The binder covers a mixed surface on an antibiotic biosynthesis monooxygenase from a Planctomycetota bacterium, where helices run beside a loop and a strand.

Target sequence: MRIIIAEMKAAPGKRAQLIDLLNGMLEPSRMEPGCISYRYFFSSEDPDLVHFYEQWQNQAAIDEHFASDHFRDLGVRIPDLIISGPDIRIYDAAPVEPAIS

Starting antibody Fv: VH: DVQLQESGPSLVKPSQTLSLTCSVTGDSVSSGYWSWIRKFPGNRLEYMGFVDSNGYTFYNPSLKSRISITRDTSKNQYYLDLNSVTTEDTATYYCANEDLEYWGQGTLVTVSA VL: DIVLTQSPATLSVTPGNSVSLSCRASQSVSIMLHWYQQKSHESPRLLIKYVPFRVSGIPSRFSGSGSGTDFTLSINSVETEDFGMYFCQQSYEEPLTFGGGTKLEIK

Binder residues are marked HC (heavy chain) or LC (light chain), and unmarked residues belong to the target. Numbering is sequential along each chain. Every structure and binding outcome here is computed, and none has been measured.

At the outset, LC CDR-L2 stretches from helical Phe71 to Ile88 on the strand, with CDR-L1 alongside and HC CDR-H3 facing Asp87 and Arg89. Each variant is compared with the parent sequence, the best design up to that point.

## Variant 1

The binder is altered by LC Y50F and Y92R. LC Tyr50 rests on Ile88 and hydrogen-bonds to its backbone, while LC Tyr92 in CDR-L3 grazes Gln59. The predicted grip tightens, and both substitutions are kept. LC Phe50 retains the nonpolar contact, LC Arg92 finds no steady partner, and LC Pro52 eases off Phe71. The hydrogen bond seems dispensable, but these contacts do not explain the gain.

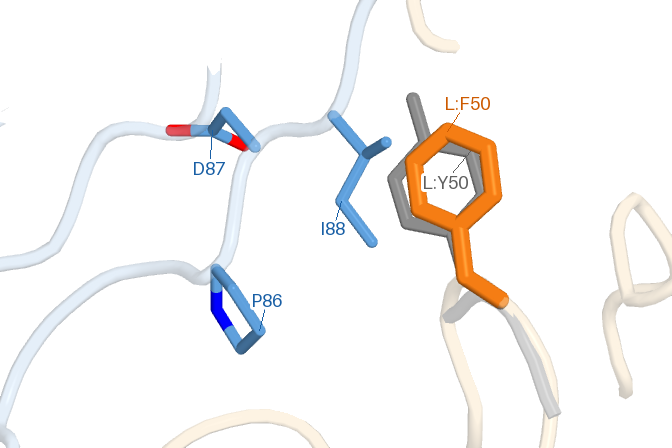
LC Y50F beside Pro86, Asp87 and Ile88, with the old side chain gray, the new one orange and target residues blue. Only one of the repeated predictions is pictured each time, with dashes for its possible hydrogen bonds; the description keeps to bonds found in a majority of the models.

## Variant 2

LC R54Y and S56N replace an arginine that lies against Pro79 and pairs with Asp80, and a serine that touches Ile83 and hydrogen-bonds to its backbone. Grafting them onto the parent greatly loosens the modelled grip. No reliable pose emerges. Tyrosine cannot form the salt bridge, which may matter, though either substitution could be responsible.

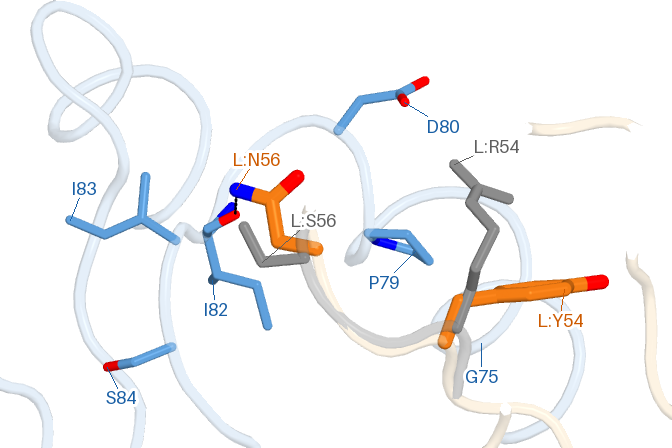
LC R54Y and S56N near Pro79, Asp80 and Ile83.

## Variant 3

LC I31G removes the side chain covering Phe66 and Phe71, and LC S56L replaces the serine at Ile83. The prediction is a large loss of affinity, with the binder's placement uncertain. Glycine probably leaves the aromatic patch bare, and leucine lacks serine's hydroxyl.

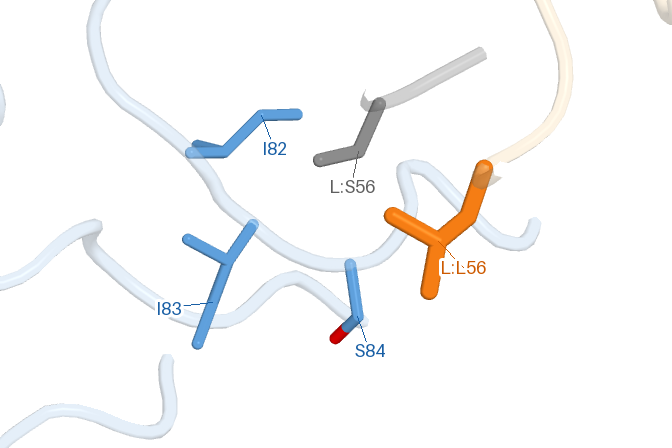
LC S56L beside Ile82, Ile83 and Ser84.

## Variant 4

Next come LC P52H, F53H and S56F. LC Pro52 skims Phe71 and Gly75, LC Ser56 meets Ile83, and LC Phe53 nestles among Phe71, Leu74, Gly75, Ile78, Pro86 and Ile88. The combination is expected to lower affinity sharply, and it yields no dependable complex. Polar histidine is plausibly a poor occupant of that hydrophobic pocket.

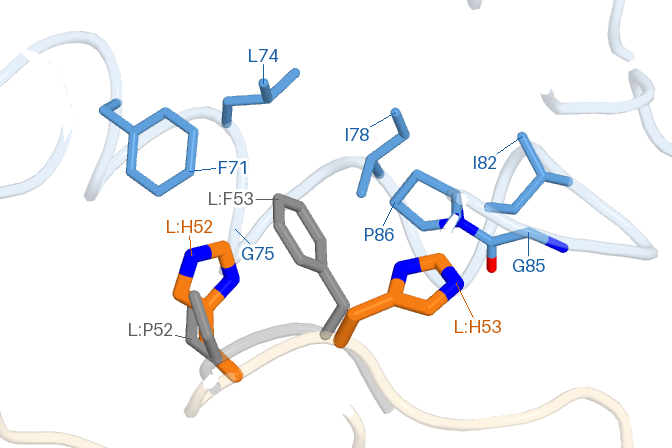
LC P52H and F53H near Phe71, Leu74 and Ile78, overlaid on the parent's pose.

## Variant 5

LC F50Y restores the tyrosine at Ile88, while LC S56L again replaces the serine at Ile83. The computed grip becomes far looser, and the pose is unresolved. Because the starting design docks with LC Tyr50, suspicion falls more on the leucine.

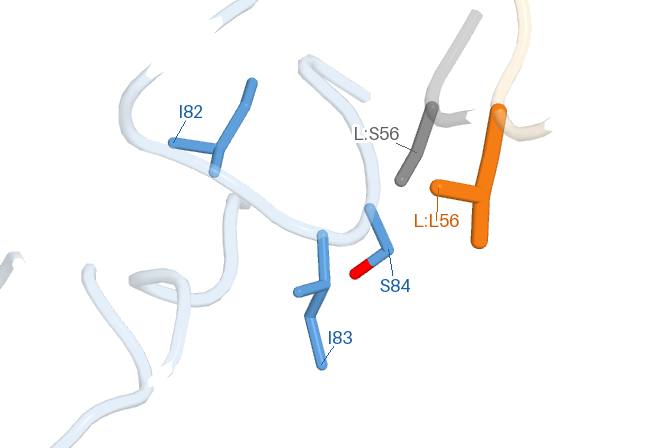
LC S56L next to Ile82, Ile83 and Ser84.

## Variant 6

HC Y56K changes a CDR-H2 residue with no steady contact, and LC P52L replaces the proline skimming Phe71 and Gly75. Adding them improves the predicted grip, giving a new parent. LC Leu52 settles against both helical residues, although LC Phe53 loses Ile88. HC Lys56 stays unengaged, so fuller coverage of the helix is the likelier explanation.

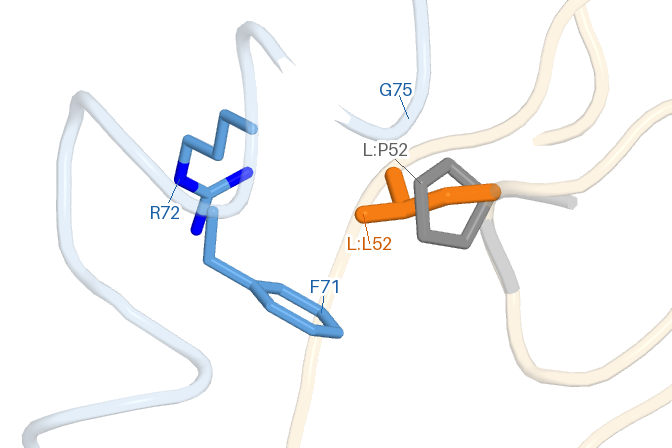
LC P52L beside Phe71, Arg72 and Gly75.

## Variant 7

This variant combines HC S31R, HC D99K and LC M32F. HC Ser31 has no steady partner, HC Asp99 sits near the like-charged Asp87, and LC Met32 touches Ile90. A gain of affinity is predicted, and all three carry forward. HC Lys99 forms a salt bridge with Asp87, LC Phe32 keeps Ile90, and LC Ser30 gains a hydrogen bond to Gln59. HC Arg31 remains free. Turning repulsion into attraction probably helps, though that substitution is not tested alone.

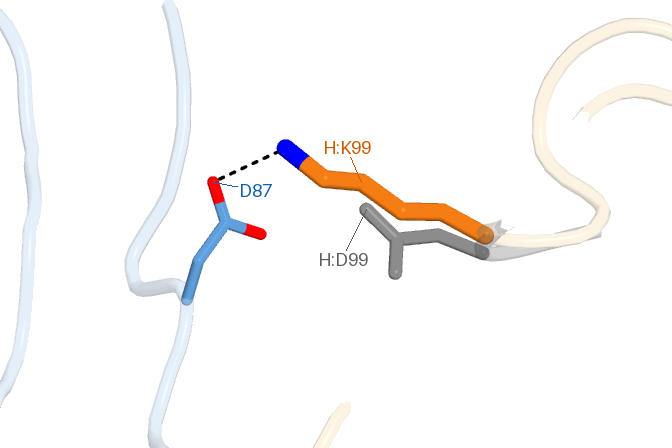
HC D99K beside Asp87.

## Variant 8

LC F50E, L52D and R54A replace the phenylalanine against Asp87 and Ile88, the leucine on Phe71 and Gly75, and the arginine paired with Asp80. They are expected to reduce affinity severely. No trustworthy pose results, but the chemistry looks unfavorable: carboxylates would face nonpolar surface, one close to Asp87, and a salt bridge would disappear.

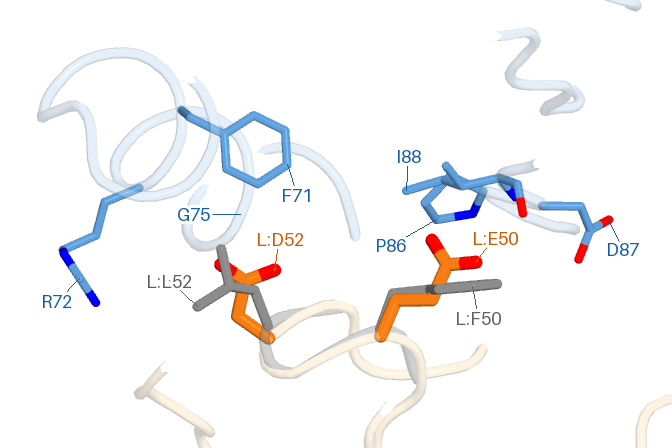
LC F50E and L52D near Phe71, Gly75, Asp87 and Ile88, superposed on the parent's pose.

## Variant 9

The binder receives HC Y33E with LC V51A, S91D and R92F. None of the old residues holds the target steadily, though LC Arg92 lies near the like-charged Arg2. The modelled grip tightens, and this becomes the parent. The new side chains make no steady contacts either, but LC Phe32 gains Ile88 and LC Phe53 gains Leu74, while LC Ser30 loses its hydrogen bond. Relieved repulsion or subtle repacking may account for the improvement.

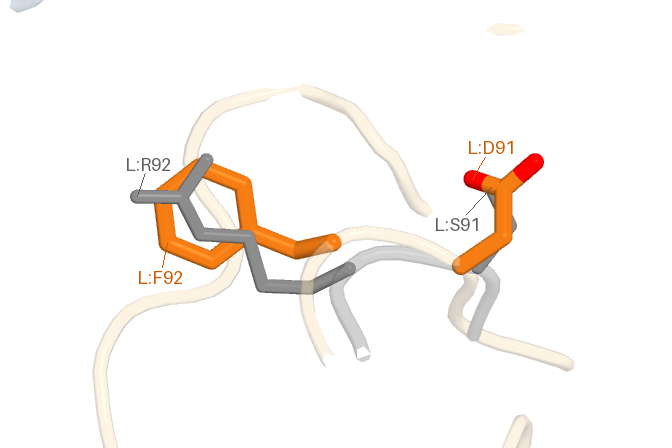
LC S91D and R92F, with no target residue close enough to draw.

## Variant 10

HC K99D and L100F accompany LC F50Y and L52Y. HC Lys99 pairs with Asp87, HC Leu100 is unengaged, LC Phe50 spans Pro86 to Ile88, and LC Leu52 covers Phe71 and Gly75. Together the substitutions greatly weaken the predicted grip. LC Tyr50 hydrogen-bonds to the Ile88 backbone, LC Tyr52 shifts to bond with Arg72, and HC Phe100 stays free. The new hydrogen bonds apparently cannot offset lost packing and renewed repulsion between HC Asp99 and Asp87.

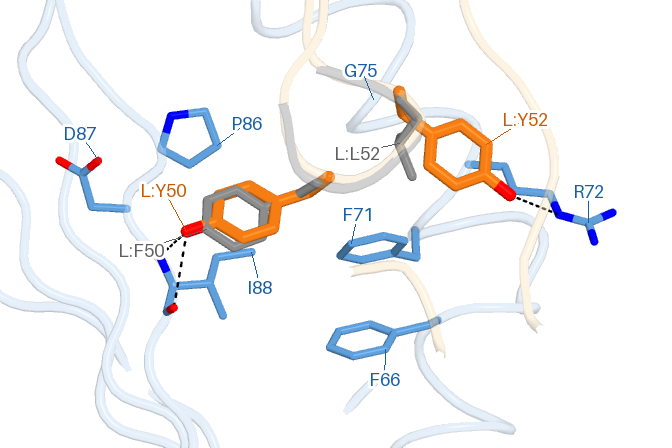
LC F50Y and L52Y near Phe71, Arg72 and Ile88.

## Variant 11

HC E98Y replaces the glutamate paired with Arg89, and LC F53Y adds a hydroxyl to the ring in the hydrophobic pocket. The calculation points to a large loss of affinity. HC Tyr98 finds no partner, LC Tyr53 stays in place but loses Leu74, and HC Glu101 approaches Asp87. The missing salt bridge and a more polar ring could both contribute.

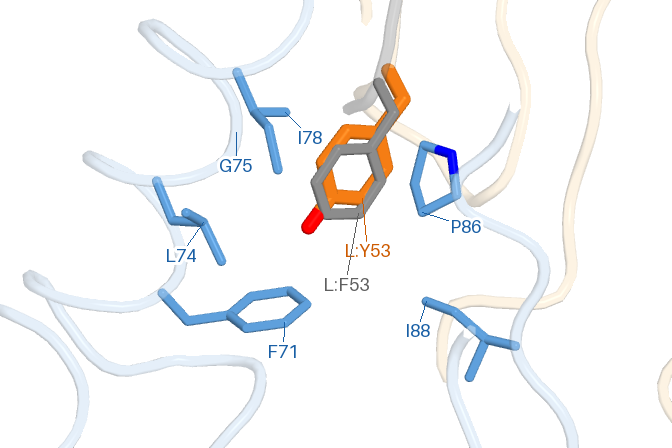
LC F53Y among Phe71, Leu74, Ile78 and Pro86.

## Variant 12

LC F32Y, F50L and L52A alter the residues covering Ile88 and Ile90, Pro86 to Ile88, and Phe71 and Gly75, respectively. Affinity is expected to fall steeply. LC Tyr32 trades its packing for a hydrogen bond to the Ile88 backbone, LC Leu50 keeps only Ile88, and LC Ala52 only Phe71. Framework LC Lys49 also loses its salt bridge to Asp87. New hydrogen bonds elsewhere seem insufficient compensation for the thinner nonpolar coverage.

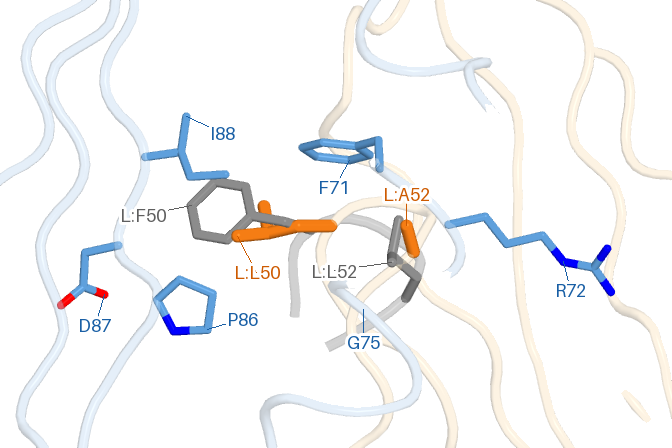
LC F50L and L52A near Phe71, Gly75, Pro86 and Ile88.

## Variant 13

The binder is altered by HC E98K and K99S with LC I31L and K49Y. HC Glu98 pairs with Arg89, both lysines pair with Asp87, and LC Ile31 covers Phe66 and Phe71. The computed grip loosens drastically, with no credible docking. Removing the strand's charge partners while pointing a lysine at Arg89 is the likely cause, obscuring any effect of the leucine.

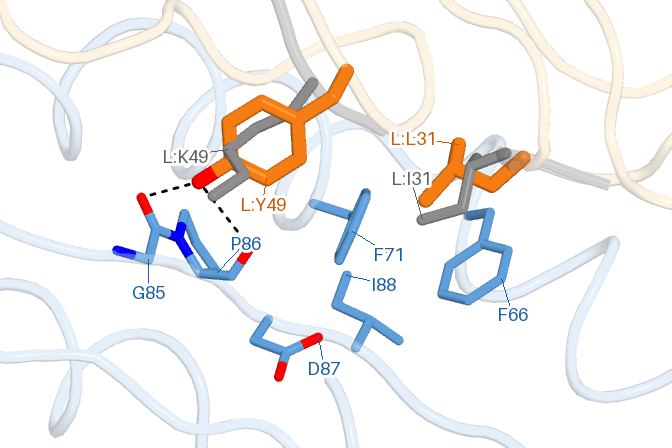
LC I31L and K49Y near Phe66, Phe71 and Asp87.

## Variant 14

LC S30N replaces a serine that brushes Gln59, Asp63, Phe66 and Ile90, and LC I31R replaces the isoleucine on Phe66 and Phe71. Introducing them leaves the predicted grip far weaker and the pose undetermined. Arginine, like glycine earlier, is probably a poor substitute for a compact hydrophobe here.

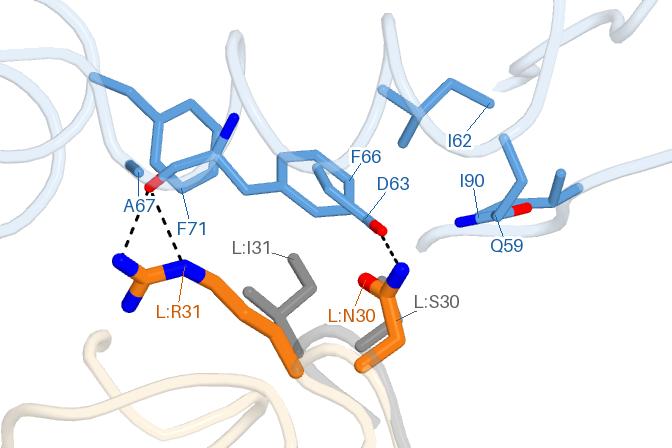
LC S30N and I31R near Gln59, Asp63, Phe66 and Phe71.

## Variant 15

LC L52K and S56K put lysines where leucine covers Phe71 and Gly75 and serine touches Ile83. The predicted result is a large drop in affinity. LC Lys52 keeps Phe71 but loses Gly75, while LC Lys56 still reaches Ile83. Neither gains a salt bridge, so charge beside nonpolar surface may be the cost.

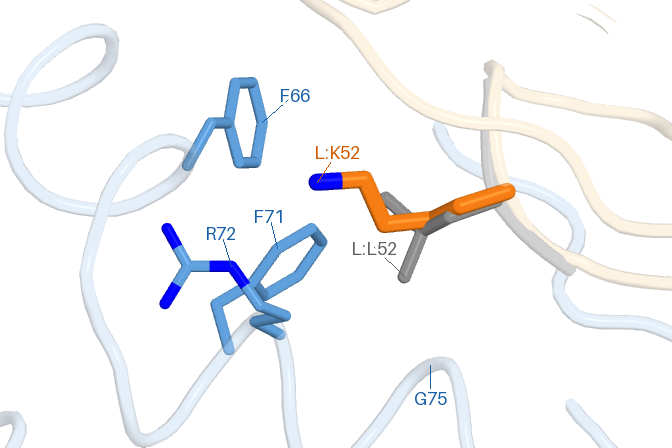
LC L52K beside Phe66, Phe71, Arg72 and Gly75.

## Variant 16

LC R54E and S56T change the arginine at Pro79 and Asp80 and the serine at Ile83. They are expected to lower affinity, though less severely than the preceding pair. LC Glu54 only grazes Pro79, LC Thr56 just brushes Ile82 and Ile83, and LC Phe53 loses Leu74. Giving up the Asp80 salt bridge probably contributes.

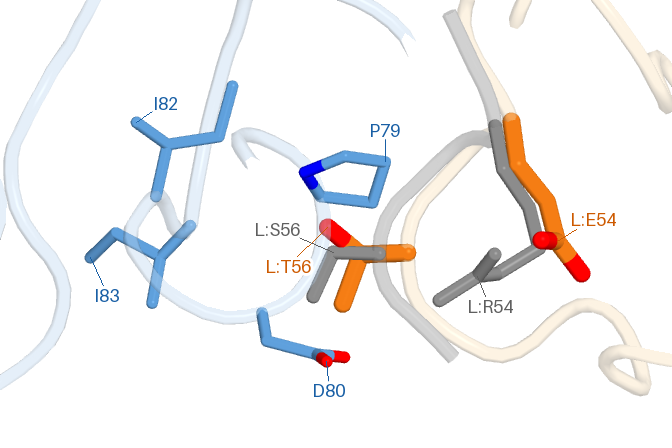
LC R54E and S56T near Pro79, Asp80, Ile82 and Ile83.

## What the target favors

Variant 9 is the best design overall, with a confidently modelled interface and far better predicted binding than the start. It carries HC S31R, Y33E, Y56K and D99K, and LC M32F, Y50F, V51A, P52L, S91D and Y92F.

Final sequence: VH: DVQLQESGPSLVKPSQTLSLTCSVTGDSVSRGEWSWIRKFPGNRLEYMGFVDSNGKTFYNPSLKSRISITRDTSKNQYYLDLNSVTTEDTATYYCANEKLEYWGQGTLVTVSA VL: DIVLTQSPATLSVTPGNSVSLSCRASQSVSIFLHWYQQKSHESPRLLIKFALFRVSGIPSRFSGSGSGTDFTLSINSVETEDFGMYFCQQDFEEPLTFGGGTKLEIK

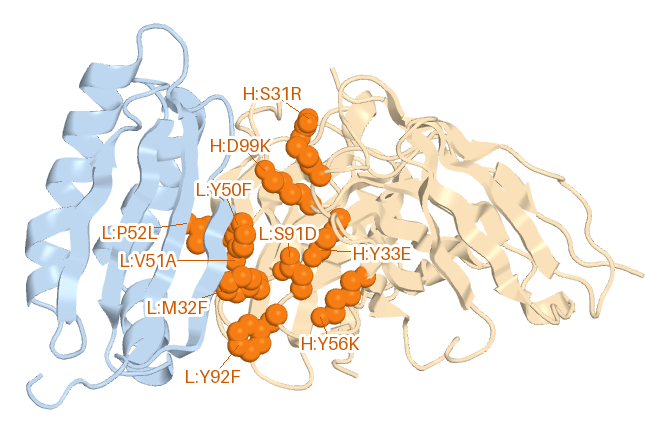
The final complex, with the target pale blue, the binder pale orange and side chains that differ from the start as orange spheres.

The predictions favor a nonpolar core: LC Ile31 and Leu52 over Phe66, Phe71 and Gly75, LC Phe53 between helix and loop, and LC Phe32 and Phe50 along the strand at Ile88. Around it they favor complementary charges, with HC Glu98 at Arg89, HC Lys99 and LC Lys49 at Asp87, and LC Arg54 at Asp80. Beside Ile83, small LC Ser56 is preferred, since every variant replacing it fares worse.

Substitutions always come in groups, so these individual preferences remain inferences. Taken together, the predictions argue against shrinking the core side chains, making them polar or charged, trading their packing for hydrogen bonds, or placing like charges opposite Asp80, Asp87 and Arg89.